# Interface mutations in a minibinder against a Rhodoplanes roseus protein

The target is a polymerase nucleotidyl transferase domain-containing protein from Rhodoplanes roseus.

Target sequence: MERCRGSTGPGGPRSDTPVVRGHWNARACRIMFQEPKIERVMSRDDIIQRIRARAEAVKAFGATALYIYGSRARGDGRTDSDLDVFVDFDPSRFSYVELVGLEDMLSRELELKVQLGTHDALHPLMKSRIEREAIRVL

Starting minibinder sequence: PEDEELLKELKSLLAEGKFPPNLKKAIIYLVRKIRGHPKMKEALEKIISALKSGDRQAIKDAFRFMMFIAEQQ

Predicted starting complex, target first:
């Protein structure tokens, strides 16, 4: 639910007509100002569907598989939780430039802060747990 | 100038540090693309500091800065 949308009582004078900071068009506001939004917590299934809708862009960066994990994959994420993601990749096509670019692209597409890593960079002590909870999206 | 001293420091850091080859290659590529930019010194300082700290987020942020500068050229 939206942060800027305090509880407007029934029959209150607040129209929820989107304006800049005055709420909306919420999409235009977020695009223009990069502001957090007034929307429900995006479900895990919504996140998966949005990533899959961009599958060709993800693969164009050189990723060969993409997984989500952490609180949003478990279903216990909050509105402001990061999305934890790791990828498998083609080493001939995927460098740190592609990693940062892919992270930025996903953050924009999902309107979430994405924490992107590679499969081989998972912390050794946590790797088994992360692999067990991870959901393969691509 | 000071950029050349920072470049020497960066080269030494990359040679001595245990960084993945794909990270090293990307740094070299971006540094070449931003050479001559007025903010090259700031970019070099940010990536050197981030590499010394080992902070993954700082390294990503330093890359974002270099990529932004590179797009201006």
């Amino acid at each position: 639910m939206e942060r800027c949308r305090g509880s407007t009582g029934p029959g209150g004078p607040r129209s929820d007509t989107p304006v800049v900071r005055g709420h909306w068009n919420a999409r235009a506001c977020r695009i223009m100002f990069q502001e957090p939004k007034i929307e429900r917590v995006m479900s895990r299934d919504d996140i998966i569907q949005r990533i899959r809708a961009r599958a060709e862009a993800v693969k164009a960066f050189g990723a060969t598989a993409l997984y989500i994990y952490g609180s949003r994959a478990r279903g216990d994420g909050r509105t402001d939780s990061d999305l934890d993601v790791f990828v498998d990749f083609d080493p001939s096509r995927f460098s740190y430039v592609e990693l940062v670019g892919l992270e930025d692209m996903l953050s924009r597409e999902l309107e979430l802060k994405v924490q992107l890593g590679t499969h081989d960079a998972l912390h050794p002590l946590m790797k088994s747990r992360i692999e067990r909870e991870a959901i393969r999206v691509l | 100038p000071e950029d050349e001293e920072l470049l020497k420091e960066l080269k030494s850091l990359l040679a001595e540090g245990k960084f993945p080859p794909n990270l090293k290659k990307a740094i070299i590529y971006l540094v070449r693309k931003i050479r001559g930019h007025p903010k090259m010194k700031e970019a070099l300082e940010k990536i050197i500091s981030a590499l010394k700290s080992g902070d993954r987020q700082a390294i990503k942020d330093a890359f974002r800065f270099m990529m932004f500068i590179a797009e201006q050229q």

All structures and effects on binding described here come from computational models of the complex, not from measurement.

## Round 1: R64Y

Binder R64, in helix 4, lies against target V100 and D104 and forms salt bridges with E103 and D104. With R64Y, predicted affinity is far lower than for the starting design, the initial baseline. The variant cannot be placed reliably on the target, probably because a neutral ring cannot pair with the acidic side chains as arginine does.

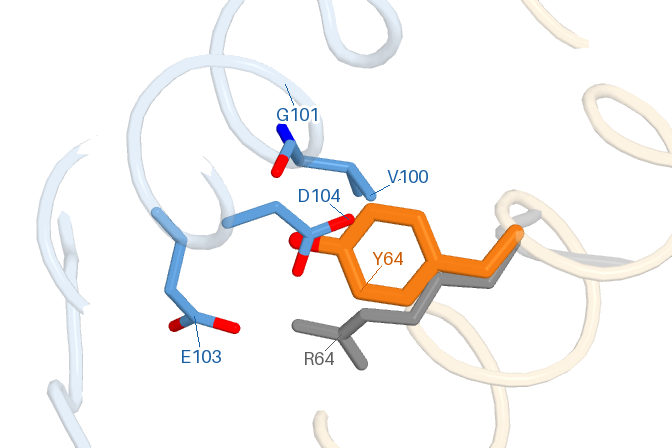
R64Y overlaid on the baseline pose, with the old side chain in gray, the new one in orange and target V100, G101, E103 and D104 in blue. Only one of the repeated predictions is pictured each time, with dashes for its possible hydrogen bonds; the text follows the consensus of the predictions, so the two can differ.

## Round 2: M67K

Binder M67, in helix 4, contacts target V97 and V100. M67K scores below the baseline. Its binding mode is uncertain, but a charged amine is likely a poor substitute for methionine against these nonpolar valines.

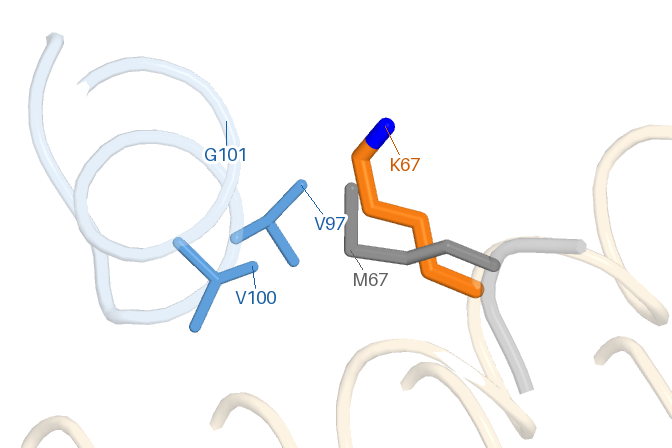
M67K beside target V97, V100 and G101.

## Round 3: R64T

R64T puts a short, branched residue in place of the binder arginine that pairs with target E103 and D104. Predicted affinity is much lower. No dependable pose emerges, and the result again suggests a need for charge and reach here.

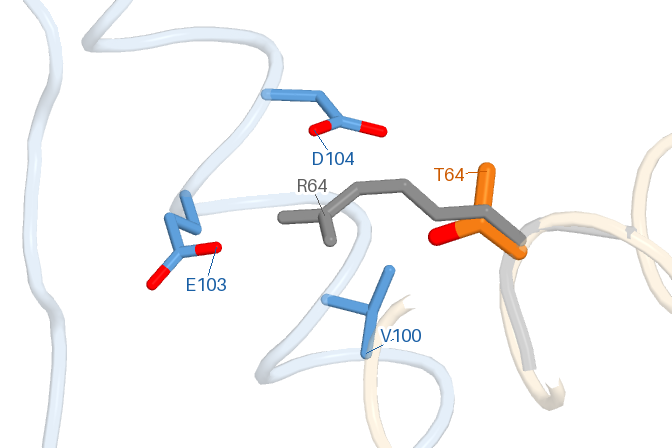
R64T overlaid on the baseline pose, with target V100, E103 and D104.

## Round 4: N22A

In helix 2, binder N22 only grazes target F94, S95 and Y96. The N22A variant scores below the baseline. Its placement is unresolved, though a lone methyl group may offer too little surface to this stretch of the target.

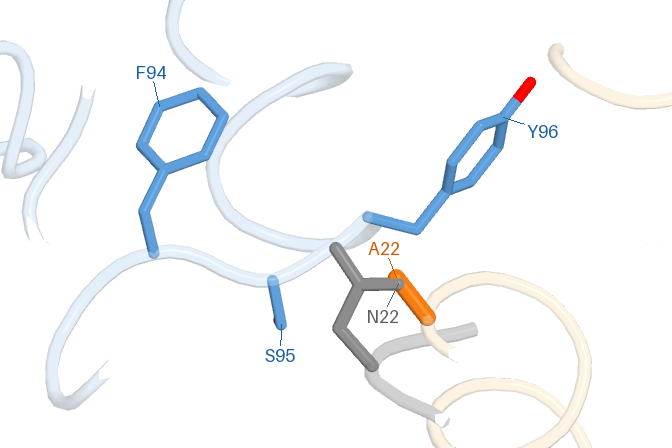
N22A near target F94, S95 and Y96.

## Round 5: N22V

N22V replaces the same binder asparagine, at the edge of target F94, S95 and Y96, with valine. Predicted affinity is higher, and the variant becomes the baseline.

V22 rests against target F89 and S95, and its backbone hydrogen-bonds to that of Y96. A compact hydrophobic group plausibly seats helix 2 against the target loop. This apparently outweighs the loss of packing by binder L30, I59 and R64 on target V97, Y96 and D104, respectively.

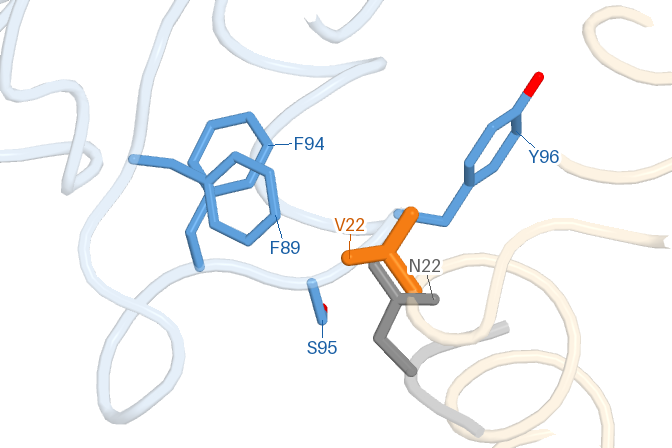
N22V with target F89, F94, S95 and Y96.

## Round 6: V22K

Binder V22 now touches target F89 and S95 and shares a backbone hydrogen bond with Y96. V22K lowers predicted affinity. Lysine retains the packing but not the hydrogen bond, suggesting that a long, flexible side chain holds the backbones together less well.

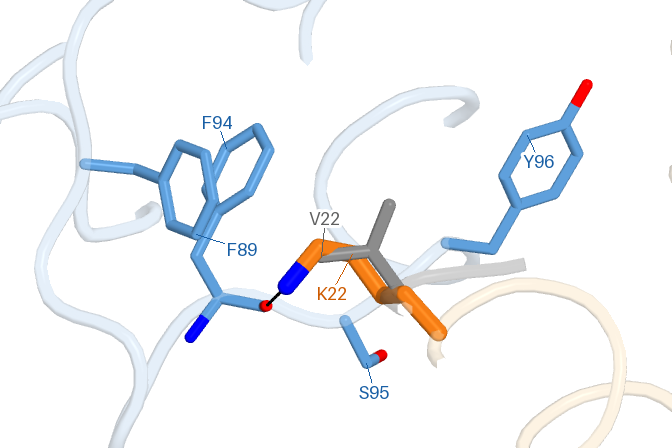
V22K with target F89, F94, S95 and Y96.

## Round 7: R64Q

In the baseline, binder R64 contacts target V100 and pairs with E103 and D104. R64Q scores below it.

Glutamine only brushes target V100 and D104, and the binder shifts. Binder R56 gains a salt bridge to target E103 and a hydrogen bond to the L116 backbone, while binder K60 pairs with target D104. Binder A26 and K60 lose their packing on target Y96, and binder Q57 its hydrogen bond to target Q115. The new charge pairs seem insufficient to replace those of R64.

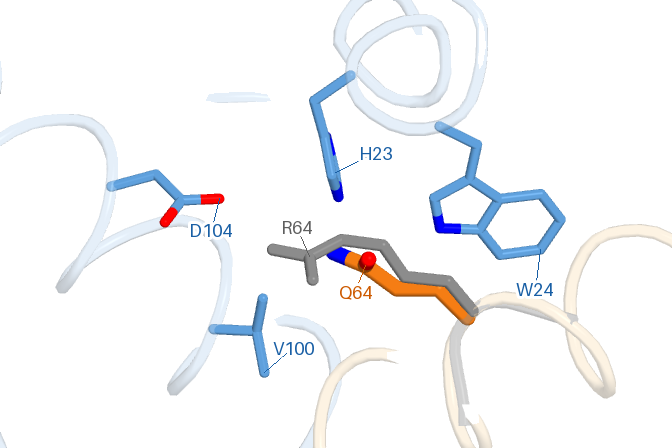
R64Q with the baseline binder overlaid on the new pose, showing target H23, W24, V100 and D104.

## Round 8: K60Y

Binder K60, in helix 4, lies along target Y96 and E103, forms a salt bridge with E103 and hydrogen-bonds to the L116 backbone. K60Y scores far below the baseline. The model gives no trustworthy pose, presumably because tyrosine cannot reproduce an amine that serves both a carboxylate and a backbone carbonyl.

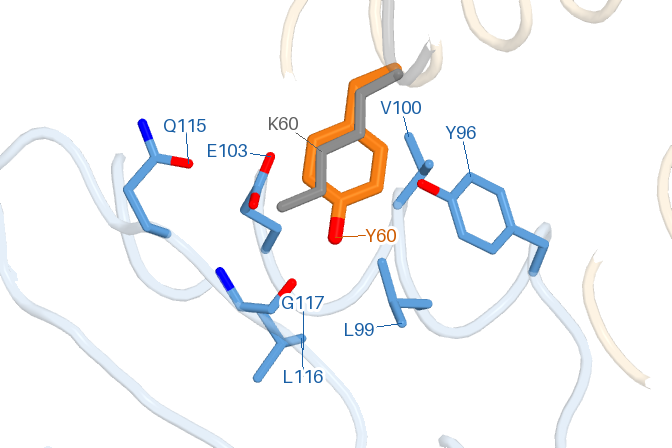
K60Y overlaid on the baseline pose, with target residues including Y96, E103 and L116.

## Round 9: Q57R

Binder Q57, in helix 4, hydrogen-bonds to target Q115. Q57R leaves predicted affinity about the same and is not carried forward. Arginine forms a salt bridge with target D82 instead, while binder V22 loses its packing on target S95. The gain and losses may roughly cancel.

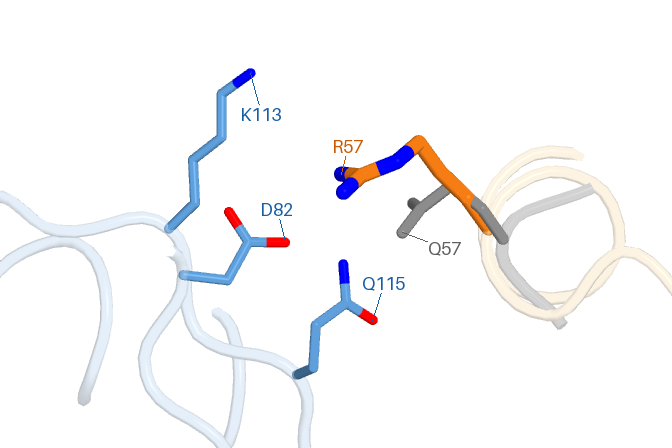
Q57R near target D82, K113 and Q115.

## Round 10: F63K

The ring of binder F63, in helix 4, sits against target Y96 and V97. Predicted affinity is far lower with F63K. No reliable complex is obtained; the likely cause is the exchange of aromatic packing for a charge in a largely nonpolar patch.

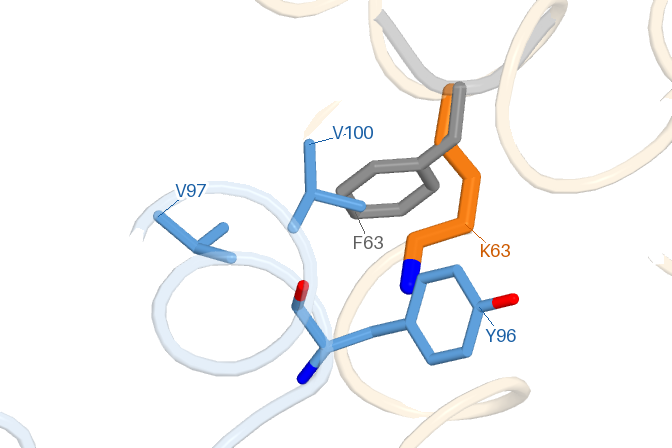
F63K overlaid on the baseline pose, with target Y96, V97 and V100.

## Round 11: L23W

L23W enlarges a leucine in binder helix 2 that contacts target Y96. The mutation scores far below the baseline. The pose is uncertain, but the indole may be too bulky for the space beside that tyrosine.

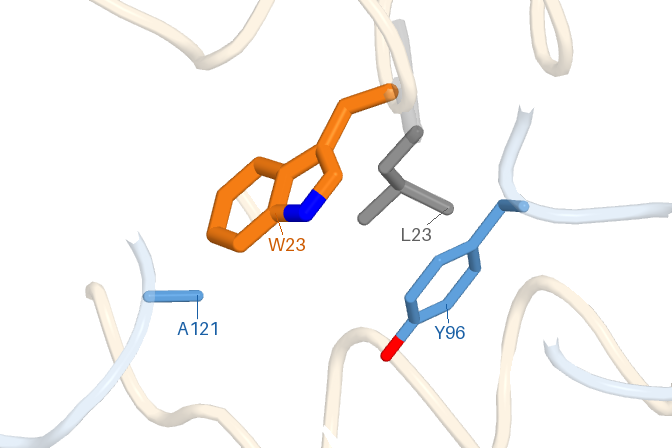
L23W with target Y96 and A121.

## Round 12: K60I

K60I removes the binder amine that engages target E103 and the L116 backbone, next to Y96. Predicted affinity is much lower. The variant has no well-defined placement. Together with K60Y, this suggests that hydrophobic surface cannot replace the polar contacts of lysine.

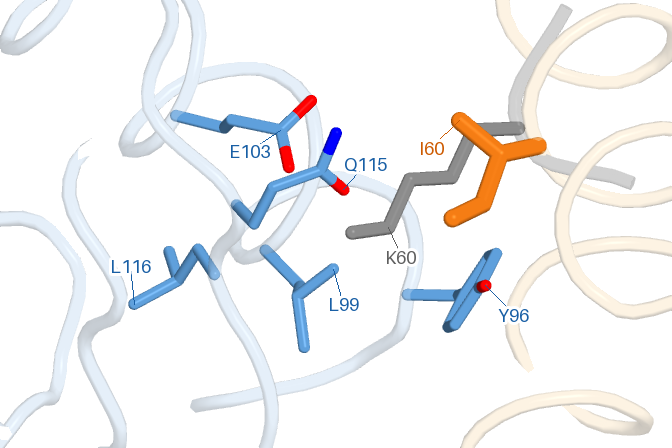
K60I with target Y96, L99, E103, Q115 and L116.

## Round 13: V22S

V22S introduces a small polar residue where the binder valine meets target F89, S95 and the Y96 backbone. It scores below the baseline. Serine keeps only the S95 packing, although binder I59 regains contact with target Y96. It probably lacks the nonpolar bulk to engage target F89 and support the backbone hydrogen bond.

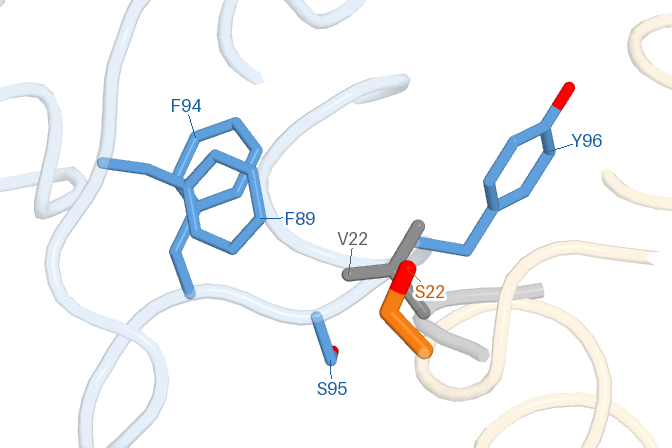
V22S with target F89, F94, S95 and Y96.

## Round 14: R32E

R32E reverses the charge of a residue in binder helix 2 that has no consistent contact with the target. Predicted affinity is far higher, and the mutation joins N22V in the baseline.

E32 makes no consistent contact either. Elsewhere, binder V22 gains packing on target F94, and binder K25 hydrogen-bonds to the backbones of target P91 and F94. Binder Q57 loses its hydrogen bond to target Q115, and binder K60 and F63 their packing on target Y96 and V97, respectively. The effect seems indirect, perhaps through the binder's charge balance or helix positioning; the contacts do not establish its cause.

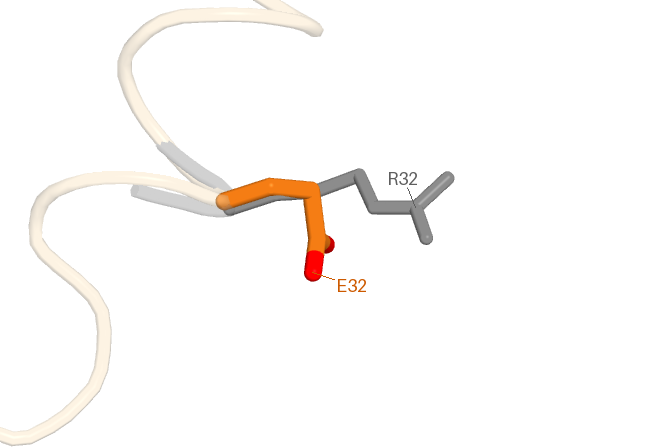
R32E with the previous binder overlaid on the new pose and no target residue near enough to show.

## Round 15: A26G

Binder A26, in helix 2, rests against target Y96. A26G scores above the baseline and is carried forward. Glycine only skims target S95, Y96 and V97, but binder V22 now packs against target Y96 and binder F63 recovers target V97. Removing the methyl group may let the surfaces settle closer, offsetting the usual cost of glycine in a helix.

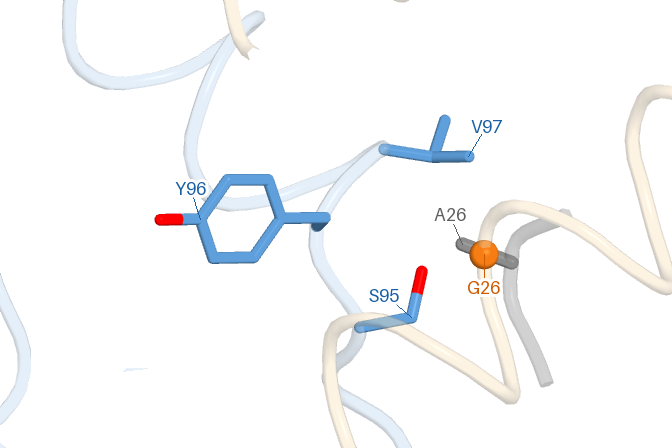
A26G beside target S95, Y96 and V97.

## Round 16: R56H

Binder R56, in helix 4, makes marginal contact with target L116 and G117. With R56H, predicted affinity is essentially unchanged, and the baseline stands. Histidine lightly touches target Y96, so neither side chain appears to contribute much.

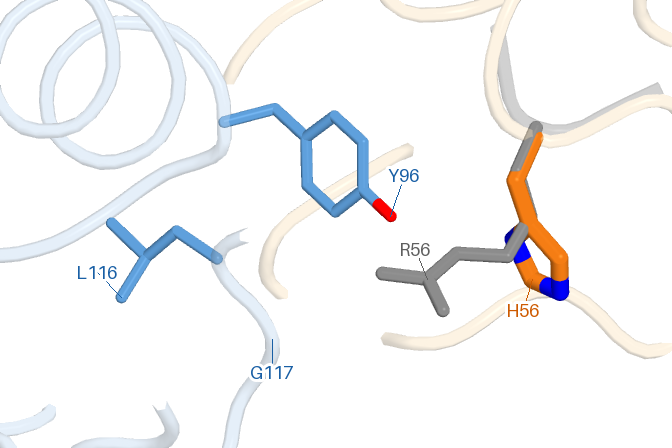
R56H near target Y96, L116 and G117.

## Final design

The best design is N22V+A26G+R32E. Its predicted affinity is far higher than that of the starting design, and its interface is modelled with confidence.

Final sequence: PEDEELLKELKSLLAEGKFPPVLKKGIIYLVEKIRGHPKMKEALEKIISALKSGDRQAIKDAFRFMMFIAEQQ

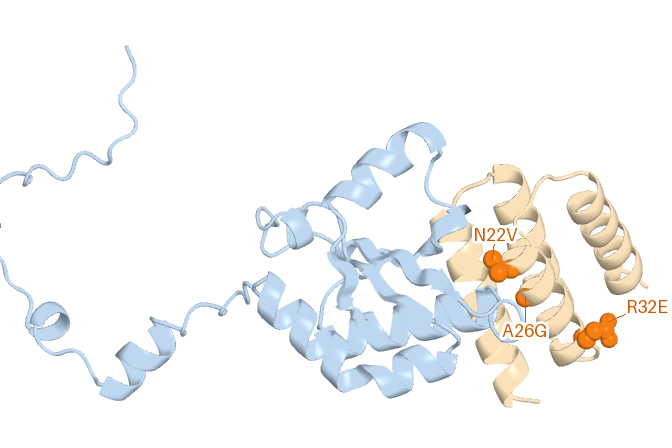
The final complex, with the target in pale blue, the binder in pale orange and the N22V+A26G+R32E sites as orange spheres.

## What the predictions favor

The predictions favor a hydrophobic surface over target Y96, V97 and V100. Binder L23, I59 and F63 meet target Y96, binder L30, F63 and M67 meet target V97, and M67 also covers target V100. Lysine at binder position 63 or 67 and tryptophan at 23 are disfavored.

Beside this patch, target E103 and D104 are best matched by long, positively charged side chains. Binder K60 links target E103 to the L116 backbone, and binder R64 pairs with both acids. Every neutral replacement tried at these positions lowers predicted affinity, whereas binder positions 56 and 57 tolerate the mutations tested.

Along target F89 and F94 to Y96, the models prefer a close fit to binder helix 2: valine at 22, glycine rather than alanine at 26, and K25 reaching the target loop backbone. Smaller, polar or charged residues tried at binder position 22 fare worse than valine. Away from the contact surface, glutamate is strongly favored over arginine at binder position 32, for reasons that remain uncertain.